The target was the cold shock-like protein CspA: MNGTVKWFNKKKGYGFIEPEDGGKDVFVHITAVEKSGLGILNEGQKITFSTETKDGKTSACDLKPI

The starting binder was an antibody Fv: VH: QVQLQESGPGLVKPSETLSLTCTVSGGSVSSRDVSWGWIRQPPGKGLEWIGSINSGRRAYYNPSLKSRVTISVDTSKNQFSLKMNSMTAADTAVYYCARDDIDPHQYRTGTDTSRIKYWGQGTLVTVSS VL: QSALTQPPSVSGAPGQRVAISCTGSSANIGARNSVHWYQQLPRTAPKLLIYGNNKRASGVPDRFSGSQSGTSASLVITGLQPEDEADYFCQSDSSNIGYDVFGTGTKVTVL

The two are predicted to dock like this:
Amino acid sequence: MNGTVKWFNKKKGYGFIEPEDGGKDVFVHITAVEKSGLGILNEGQKITFSTETKDGKTSACDLKPI
Amino acid sequence: QVQLQESGPGLVKPSETLSLTCTVSGGSVSSRDVSWGWIRQPPGKGLEWIGSINSGRRAYYNPSLKSRVTISVDTSKNQFSLKMNSMTAADTAVYYCARDDIDPHQYRTGTDTSRIKYWGQGTLVTVSS
Amino acid sequence: QSALTQPPSVSGAPGQRVAISCTGSSANIGARNSVHWYQQLPRTAPKLLIYGNNKRASGVPDRFSGSQSGTSASLVITGLQPEDEADYFCQSDSSNIGYDVFGTGTKVTVL
């Protein structure tokens, strides 16, 4: 999926990605950012990502800059 | 119902280290959509943010305090802690632990609307010989 | 000292309107973050009042409202009640800097 980082608060350790297709904003946690080899996400950053569901909660994973 | 309770000594000698613990009930310190903070208030004064730690275990500190503050998490006890070195009389304050929560309606906003939803009762720490 | 600026005190008679300003910089108010407000009654912990600039926390009466414009935020209390006598603190979370800032605090006195 393609999207744009809406905001990421490094102190809180999470943020949201706005999907290109206009769907619901997707939660992204700092651990997924680190596992993808990224240090942080910045507002307005273009990114590709997958989604995963744990305990009924969907989040972004496998993040790659565009 | 999430509840936070501070514990630790009420009296600390000058130059010694303050160690406070916040016990969390009704929720987990490992929750991914929250962060954990310490705030203090000198008697009759305003609120000062000390620092916070996110569920990724990264800690962030007030620049004026960062050289002597450490915040950590103990998942086995469902607690998070504050250590502050080199205490002086100026550090006498009520110390609060706190939890910052995601806004459940966050999906529709262009800004971060998460906020400190839960505060501990506070514990007075006096620095005196 | 990166505190947000608030007036030290405001006062009003019961039923009147009072407003509390909270002034910061472009680094902490008006970015992709928001301003929150906390009420602190005497000898108690602060309590969330307004978050996300203008959203009331659960149980907060609609006589409390918040707004943000430019590098400033405002808390307004209409229909002032004796129980509104408290200290009020604004807070901004600067995601770009990675730390929180509280306002200097405002004492509201009900005459």
């Amino acid at each position: 999926m393609n999207g744009t980082v809406k905001w990421f608060n490094k102190k809180k350790g999470y943020g949201f990605i706005e999907p290109e297709d206009g769907g619901k904003d997707v939660f992204v946690h700092i651990t997924a950012v680190e596992k993808s080899g990224l240090g942080i996400l910045n507002e307005g950053q273009k990114i590709t990502f997958s989604t995963e569901t744990k305990d009924g909660k969907t989040s972004a994973c496998d993040l790659k800059p565009i | 119902q999430v509840q936070l309770q501070e514990s630790g000594p009420g009296l600390v000698k000058p130059s010694e280290t303050l160690s406070l613990t916040c016990t969390v009930s009704g929720g987990s310190v490992s929750s991914r959509d929250v962060s954990w903070g310490w705030i203090r208030q000198p008697p009759g004064k305003g609120l000062e943010w000390i620092g916070s730690i996110n569920s990724g275990r990264r800690a962030y500190y007030n620049p004026s305090l960062k050289s002597r503050v450490t915040i950590s998490v103990d998942t086995s006890k469902n607690q998070f802690s504050l250590k502050m070195n080199s205490m002086t009389a100026a550090d006498t304050a009520v110390y609060y632990c706190a939890r910052d929560d995601i806004d459940p309606h966050q999906y529709r906003t262009g800004t971060d609307t998460s906020r400190i939803k839960y505060w501990g009762q506070g514990t007075l720490v006096t620095v005196s010989s | 000292q990166s505190a947000l600026t608030q007036p030290p005190s405001v006062s009003g008679a019961p039923g009147q309107r009072v407003a509390i300003s909270c002034t910061g910089s472009s680094a902490n108010i008006g970015a992709r973050n928001s301003v929150h407000w906390y009420q602190q009654l005497p000898r108690t912990a602060p309590k969330l009042l307004i978050y996300g600039n203008n959203k009331r926390a659960s149980g907060v009466p609609d006589r409390f409202s918040g707004s943000q414009s430019g590098t400033s935020a405002s808390l307004v209390i209409t229909g002032l009640q004796p129980e509104d006598e408290a200290d009020y603190f604004c807070q901004s979370d600067s995601s770009n800097i990675g730390y929180d800032v509280f306002g200097t605090g405002t004492k509201v006195t009900v005459l």

The site combined an aromatic strand surface (Trp7, Tyr14, Phe16, Phe27, His29) with a basic loop (Lys10, Lys11, Lys12), flanked by Lys6, Lys24 and Lys57. Binder residues are marked HC (heavy chain) or LC (light chain) and numbered sequentially along each chain; unmarked residues belong to CspA. Every structure and outcome described here was computed rather than measured.

The first step, HC S35G/D112P, greatly underperformed the starting design in silico. In CDR-H3, HC Asp112 had rested against Trp7, hydrogen-bonded to Asn9 and paired with Lys12, whereas HC Ser35 only grazed the basic loop. Proline cannot supply those polar contacts, but no reliable pose emerged to show the cause.

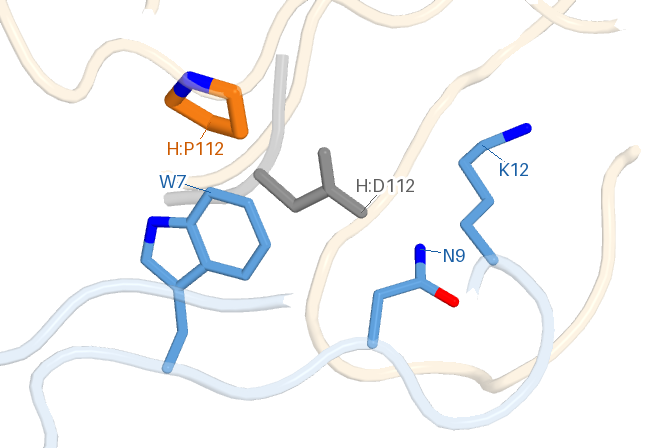
HC D112P beside Trp7, Asn9 and Lys12, with the old side chain gray, the new one orange and target residues blue. These views use one predicted model apiece and draw its polar contacts as dashes; the discussion ignores those that don't recur across predictions.

HC D101M/I102R with LC S95L/D100E was also expected to be a much weaker binder, and could not be placed with confidence. HC Ile102 had lain against Tyr14, Phe16 and Phe27, and LC Asp100 had paired with Lys11. Burying a charge among the aromatics was one possible cost.

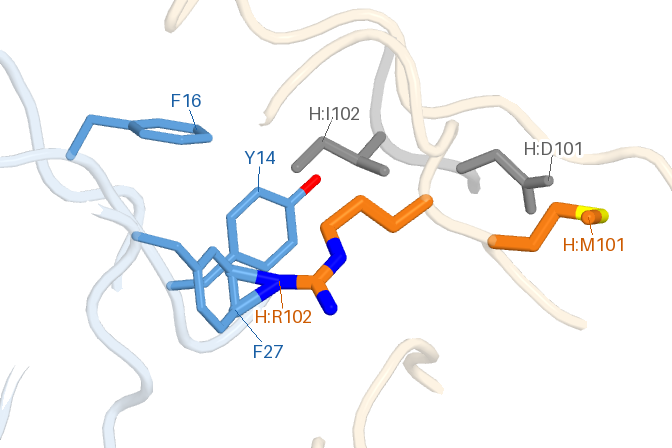
HC D101M/I102R near Tyr14, Phe16 and Phe27.

HC R32H/S52R with LC N96R/I97W fell far below the start in silico, leaving the binding geometry uncertain. HC Arg32 had hydrogen-bonded to His29 and Thr31. The other positions had only brushed Lys10 or Lys11, where added bulk and positive charge may have been unwelcome.

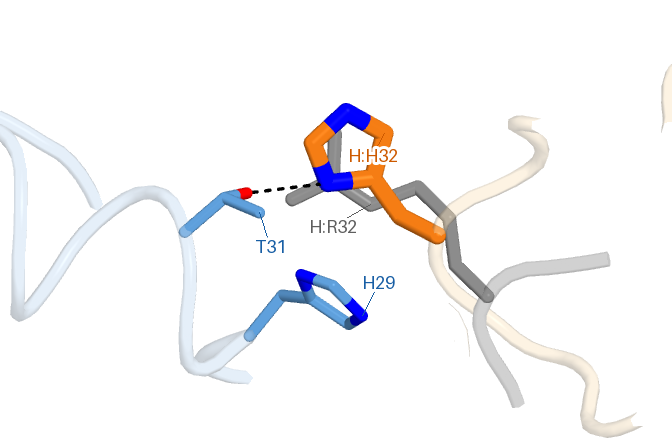
HC R32H with His29 and Thr31.

HC D33E/R108E/T111E outperformed the start in silico and became the current lead. HC Glu33 kept the salt bridge to Lys57, HC Glu111 formed one to Lys6, and HC Glu108 approached Lys24. The HC Gly110 backbone also bonded to Trp7. Matching the flanking lysines with acids plausibly outweighed the lost pairing of HC Asp100 with Lys12.

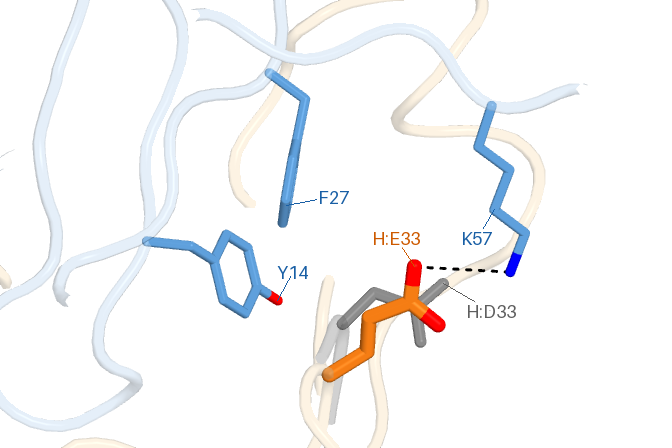
HC D33E beside Tyr14, Phe27 and Lys57.

Adding HC H105D/Y107R and LC I97N/G98E gave a binder expected to be stronger, and these mutations were carried forward. HC Arg107 retained contact with Phe27 while reaching Lys57 and the Thr58 backbone. In CDR-L3, glancing contacts became definite: LC Asn97 met Asn9 and bonded backbone to backbone with Lys11, and LC Glu98 paired with Lys10. HC position 105 made no lasting contact before or after. No single mutation could be credited.

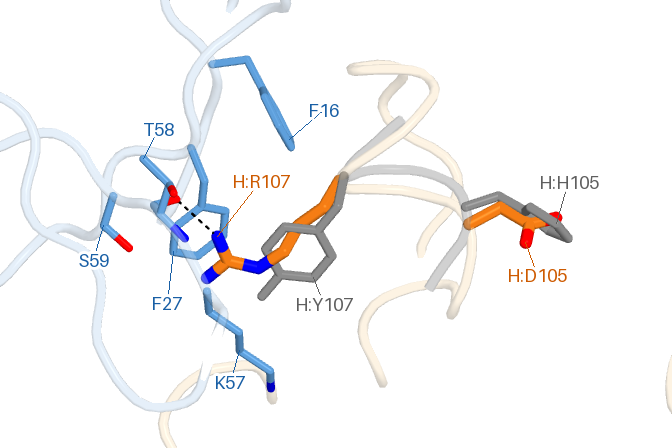
HC H105D/Y107R with Phe27, Lys57 and Thr58.

HC N54Q/S114T underperformed the current lead in silico. In CDR-H2, HC Asn54 had bonded to the Lys10 backbone and nestled against Lys12 and Gly13; the longer glutamine bonded to the Lys12 backbone instead. HC Thr114 kept the hydrogen bond to Tyr14 but lost that to Lys12, suggesting that this region was sensitive to small changes in shape.

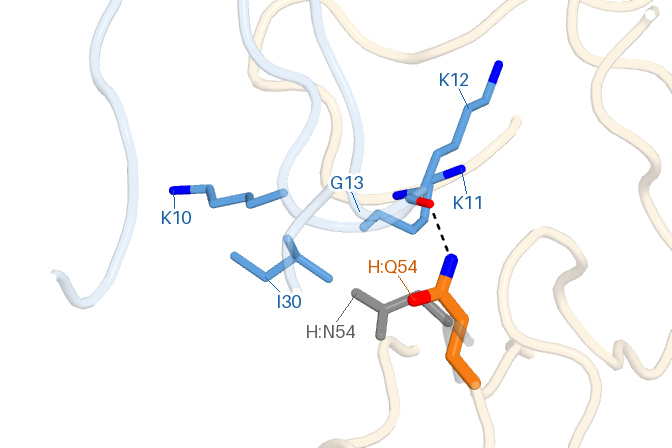
HC N54Q beside Lys10, Lys12 and Gly13.

Restoring three original residues, HC E33D/R107Y/E108R, was predicted to weaken binding greatly. The salt bridges to Lys57 and Lys24, the latter by then made by HC Glu108, disappeared along with the Thr58 bond. Unchanged HC Gly110 and HC Glu111 also released Lys6, implying a wider disturbance of CDR-H3.

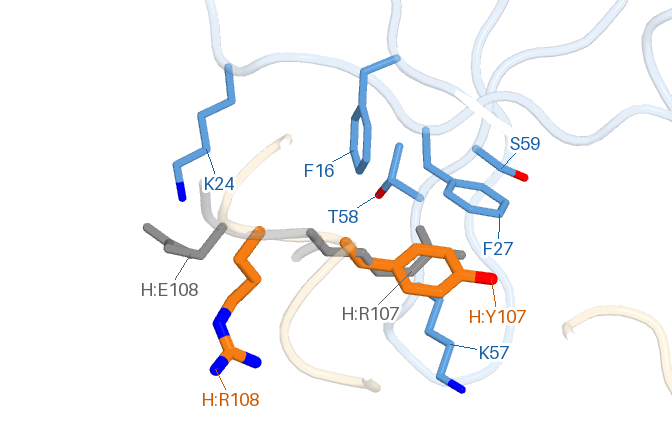
HC R107Y/E108R with Lys24, Phe27, Lys57 and Thr58.

The next step, HC R32M/E33Q/G56L, was expected to yield a weaker binder. Methionine lacked the arginine's side-chain hydrogen bonds to His29 and Thr31, and glutamine exchanged the Lys57 salt bridge for contact with Phe27. New packing of HC Leu56 against Ile30 and Glu34 apparently did not compensate, and neighboring CDR-H2 contacts were lost.

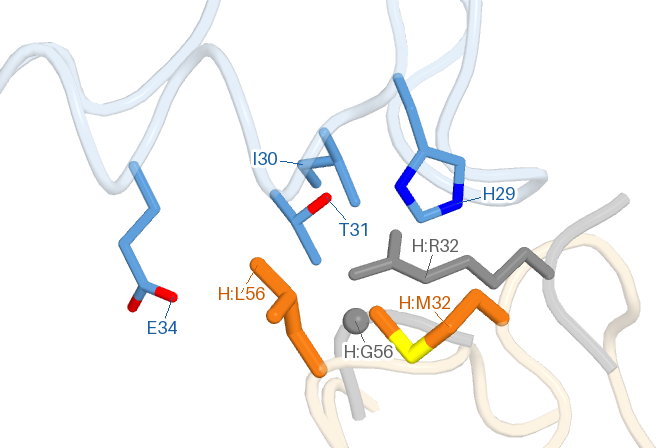
HC R32M/G56L near His29, Ile30, Thr31 and Glu34.

HC E33I/R58S with LC N97K underperformed by a wide margin in silico. The heavy-chain mutations removed salt bridges to Lys57 and Glu34, while LC Lys97 lost the Lys11 backbone bond and brought positive charge toward the basic loop. CDR-H3 again lost bonds to Lys6, so the damage was probably distributed.

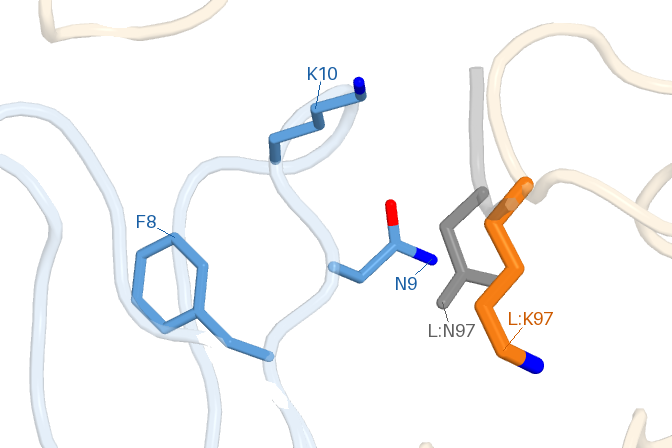
LC N97K with Phe8, Asn9 and Lys10.

Much weaker binding was predicted for HC N54G/Y60F/G110N with LC N97D. HC Phe60 and LC Asp97 preserved their predecessors' contacts. HC Gly54, however, disengaged from the target, and HC Asn110 replaced backbone bonds to Lys6 and Trp7 with a side-chain bond to Lys6, making these the likelier causes.

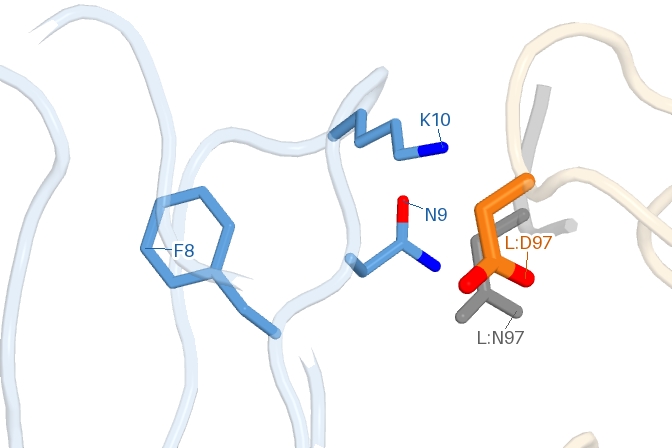
LC N97D beside Phe8, Asn9 and Lys10.

HC R107N/E108N/E111D with LC R32F greatly underperformed in silico. The shorter CDR-H3 side chains gave up contacts with Phe27, Lys57 and Thr58 and the salt bridges to Lys24 and Lys6. LC Phe32 still met Trp7 but could not pair with Glu43. Because HC Asp111 kept its charge yet lost its partner, reach seemed to matter.

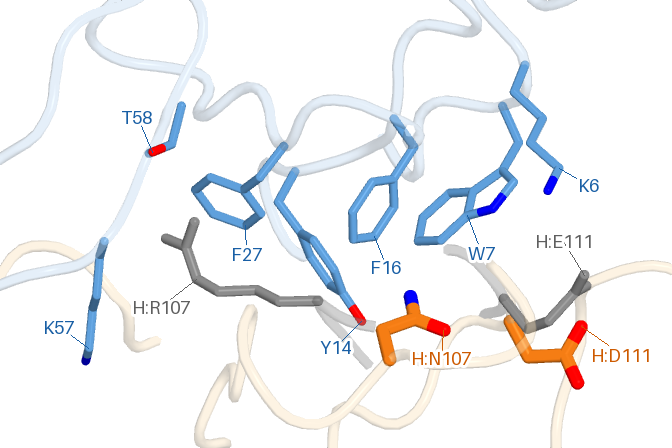
HC R107N/E111D with Lys6, Trp7, Phe27 and Lys57.

HC E33P/I102M outperformed the current lead in silico and replaced it. In CDR-H1, proline surrendered the Lys57 salt bridge and settled against Tyr14 and Phe27, the rings that methionine contacted as isoleucine had. HC Gln106 gained a hydrogen bond to Tyr14. That salt bridge was therefore dispensable here, and nonpolar cover of the aromatics may have been worth more.

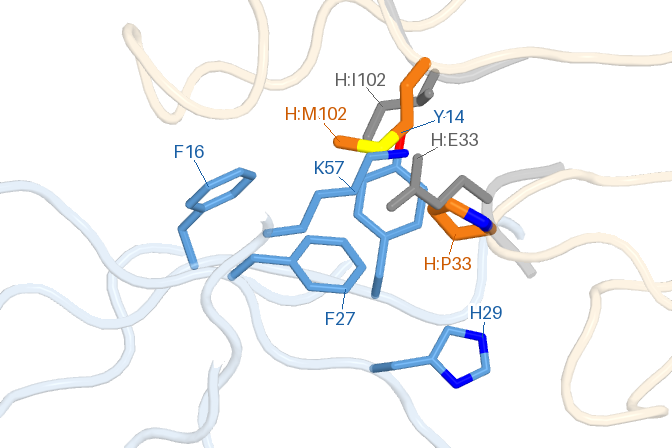
HC E33P/I102M near Tyr14, Phe16, Phe27 and Lys57.

HC S114D with LC R32N/N97K was expected to bind more weakly than this lead. HC Asp114 gained a salt bridge to Lys12, but LC Asn32 abandoned Trp7 and Glu43, and LC Lys97 again lacked the Lys11 backbone bond. The light-chain losses may have outweighed the new ion pair.

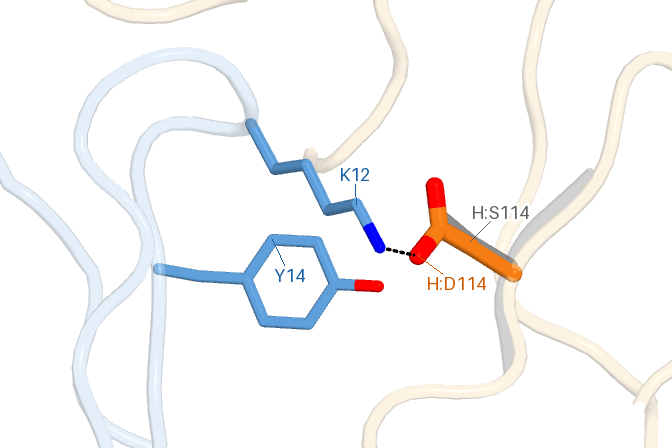
HC S114D with Lys12 and Tyr14.

A large computed decline followed HC R32S/Y60W/G110V/D112Y. HC Val110 lost the backbone bonds to Lys6 and Trp7, HC Tyr112 stayed against Trp7 but forfeited the Lys12 salt bridge, and HC Ser32 no longer reached Thr31. An added bond from HC Trp60 to the Lys10 backbone was evidently insufficient.

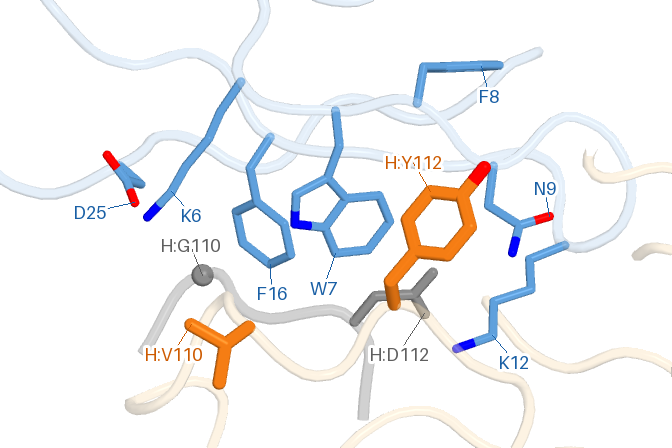
HC G110V/D112Y beside Lys6, Trp7, Asn9 and Lys12.

HC T109Y/G110D with LC N96L likewise underperformed severely in silico. HC Tyr109 reached Phe16 and Asp25, and LC Leu96 remained peripheral. HC Asp110 paired with Lys6 but sat near the like-charged Asp25 and lost glycine's backbone bonds. The salt bridges of HC Glu108 and HC Glu111 also vanished, consistent with glycine supporting the loop's shape.

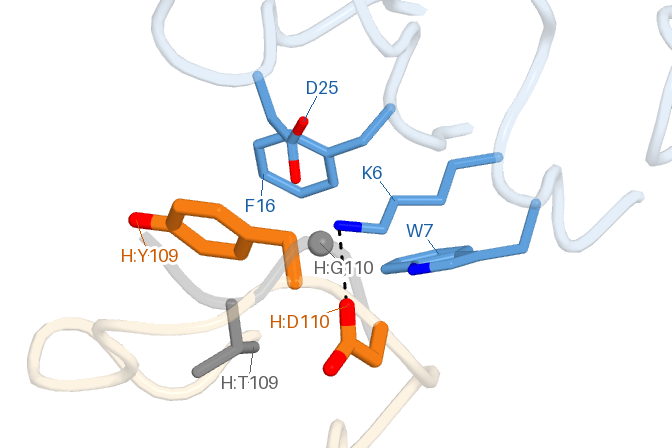
HC T109Y/G110D with Lys6, Trp7, Phe16 and Asp25, the old binder superimposed on the new pose.

HC S52A/E111K was expected to be a weaker binder. HC Ser52 had only skimmed Lys11, whereas the charge reversal removed the salt bridge to Lys6 and was the more probable cause.

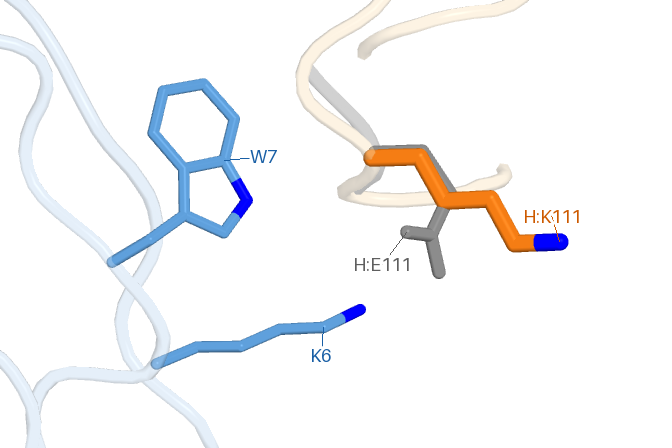
HC E111K near Lys6 and Trp7.

HC S35K/M102V with LC D93N fared far worse in silico and gave no dependable pose. HC Met102 had covered Tyr14 and Phe27, and LC Asp93 had engaged Asn9 and Lys11. Reduced packing, a missing acid and a new lysine near Lys11 and Lys12 could each have contributed.

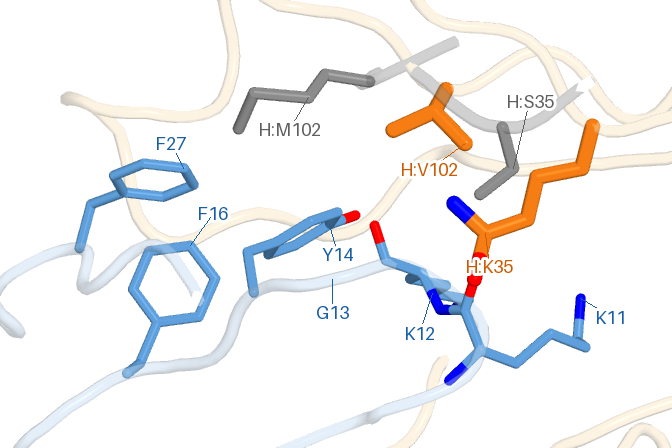
HC S35K/M102V with Lys11, Lys12, Tyr14 and Phe27.

HC R107Y with LC R32G roughly matched the current lead in silico and was not adopted. Tyrosine maintained packing against Phe27 and Lys57 without the Thr58 bond, while glycine dropped the contacts with Trp7 and Glu43 but removed a positive charge near Lys6. These changes were either minor or offsetting.

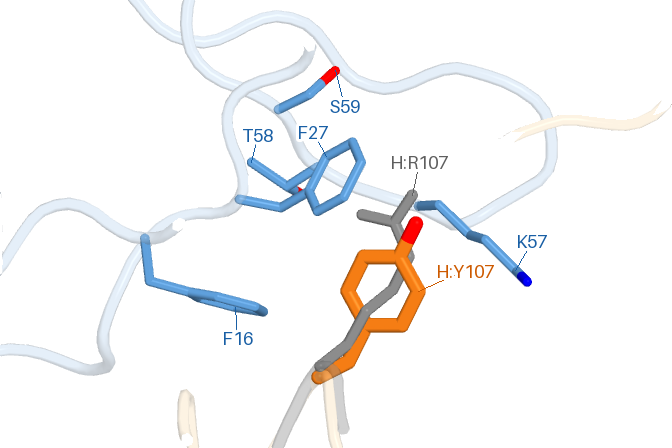
HC R107Y beside Phe27, Lys57 and Thr58.

The best design overall carried HC D33P/I102M/H105D/Y107R/R108E/T111E and LC I97N/G98E. It had a confidently predicted interface and far outperformed the start in silico.

Its sequence was: VH: QVQLQESGPGLVKPSETLSLTCTVSGGSVSSRPVSWGWIRQPPGKGLEWIGSINSGRRAYYNPSLKSRVTISVDTSKNQFSLKMNSMTAADTAVYYCARDDMDPDQRETGEDTSRIKYWGQGTLVTVSS VL: QSALTQPPSVSGAPGQRVAISCTGSSANIGARNSVHWYQQLPRTAPKLLIYGNNKRASGVPDRFSGSQSGTSASLVITGLQPEDEADYFCQSDSSNNEYDVFGTGTKVTVL

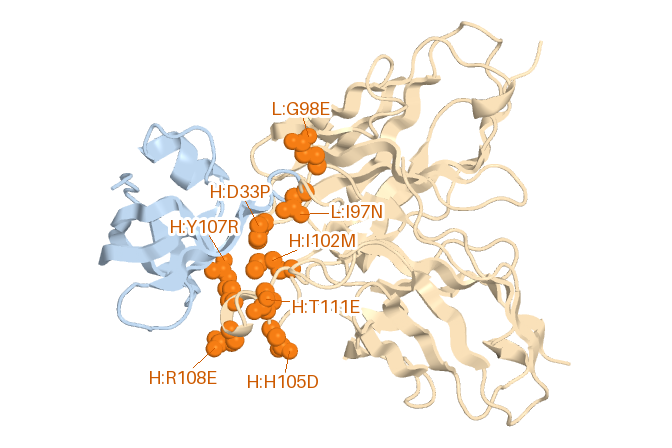
The whole complex, with CspA pale blue, the binder pale orange and side chains differing from the start as orange spheres.

Taken together, the predictions favored a binder that covered the aromatic surface and met the surrounding lysines with acids, although grouped mutations left individual contributions uncertain. Tyr14 and Phe27 were best served by nonpolar HC Pro33 and HC Met102, with a large side chain, arginine or apparently tyrosine, at HC position 107. The favored acids were HC Glu108 for Lys24, HC Glu111 for Lys6, HC Asp112 for Lys12, LC Glu98 for Lys10, and LC Asp93 and LC Asp100 for Lys11. Hydrogen bonds from HC Arg32, HC Asn54, HC Ser114 and the backbones of HC Gly110 and LC Asn97 completed the interface, with HC Arg58 pairing with Glu34.

The predictions disfavored designs that added positive charge facing Lys6 or the basic loop, put a charged or smaller residue at HC position 102, shortened the CDR-H3 glutamates, or replaced HC Arg32, HC Asn54, HC Gly110 or HC Asp112.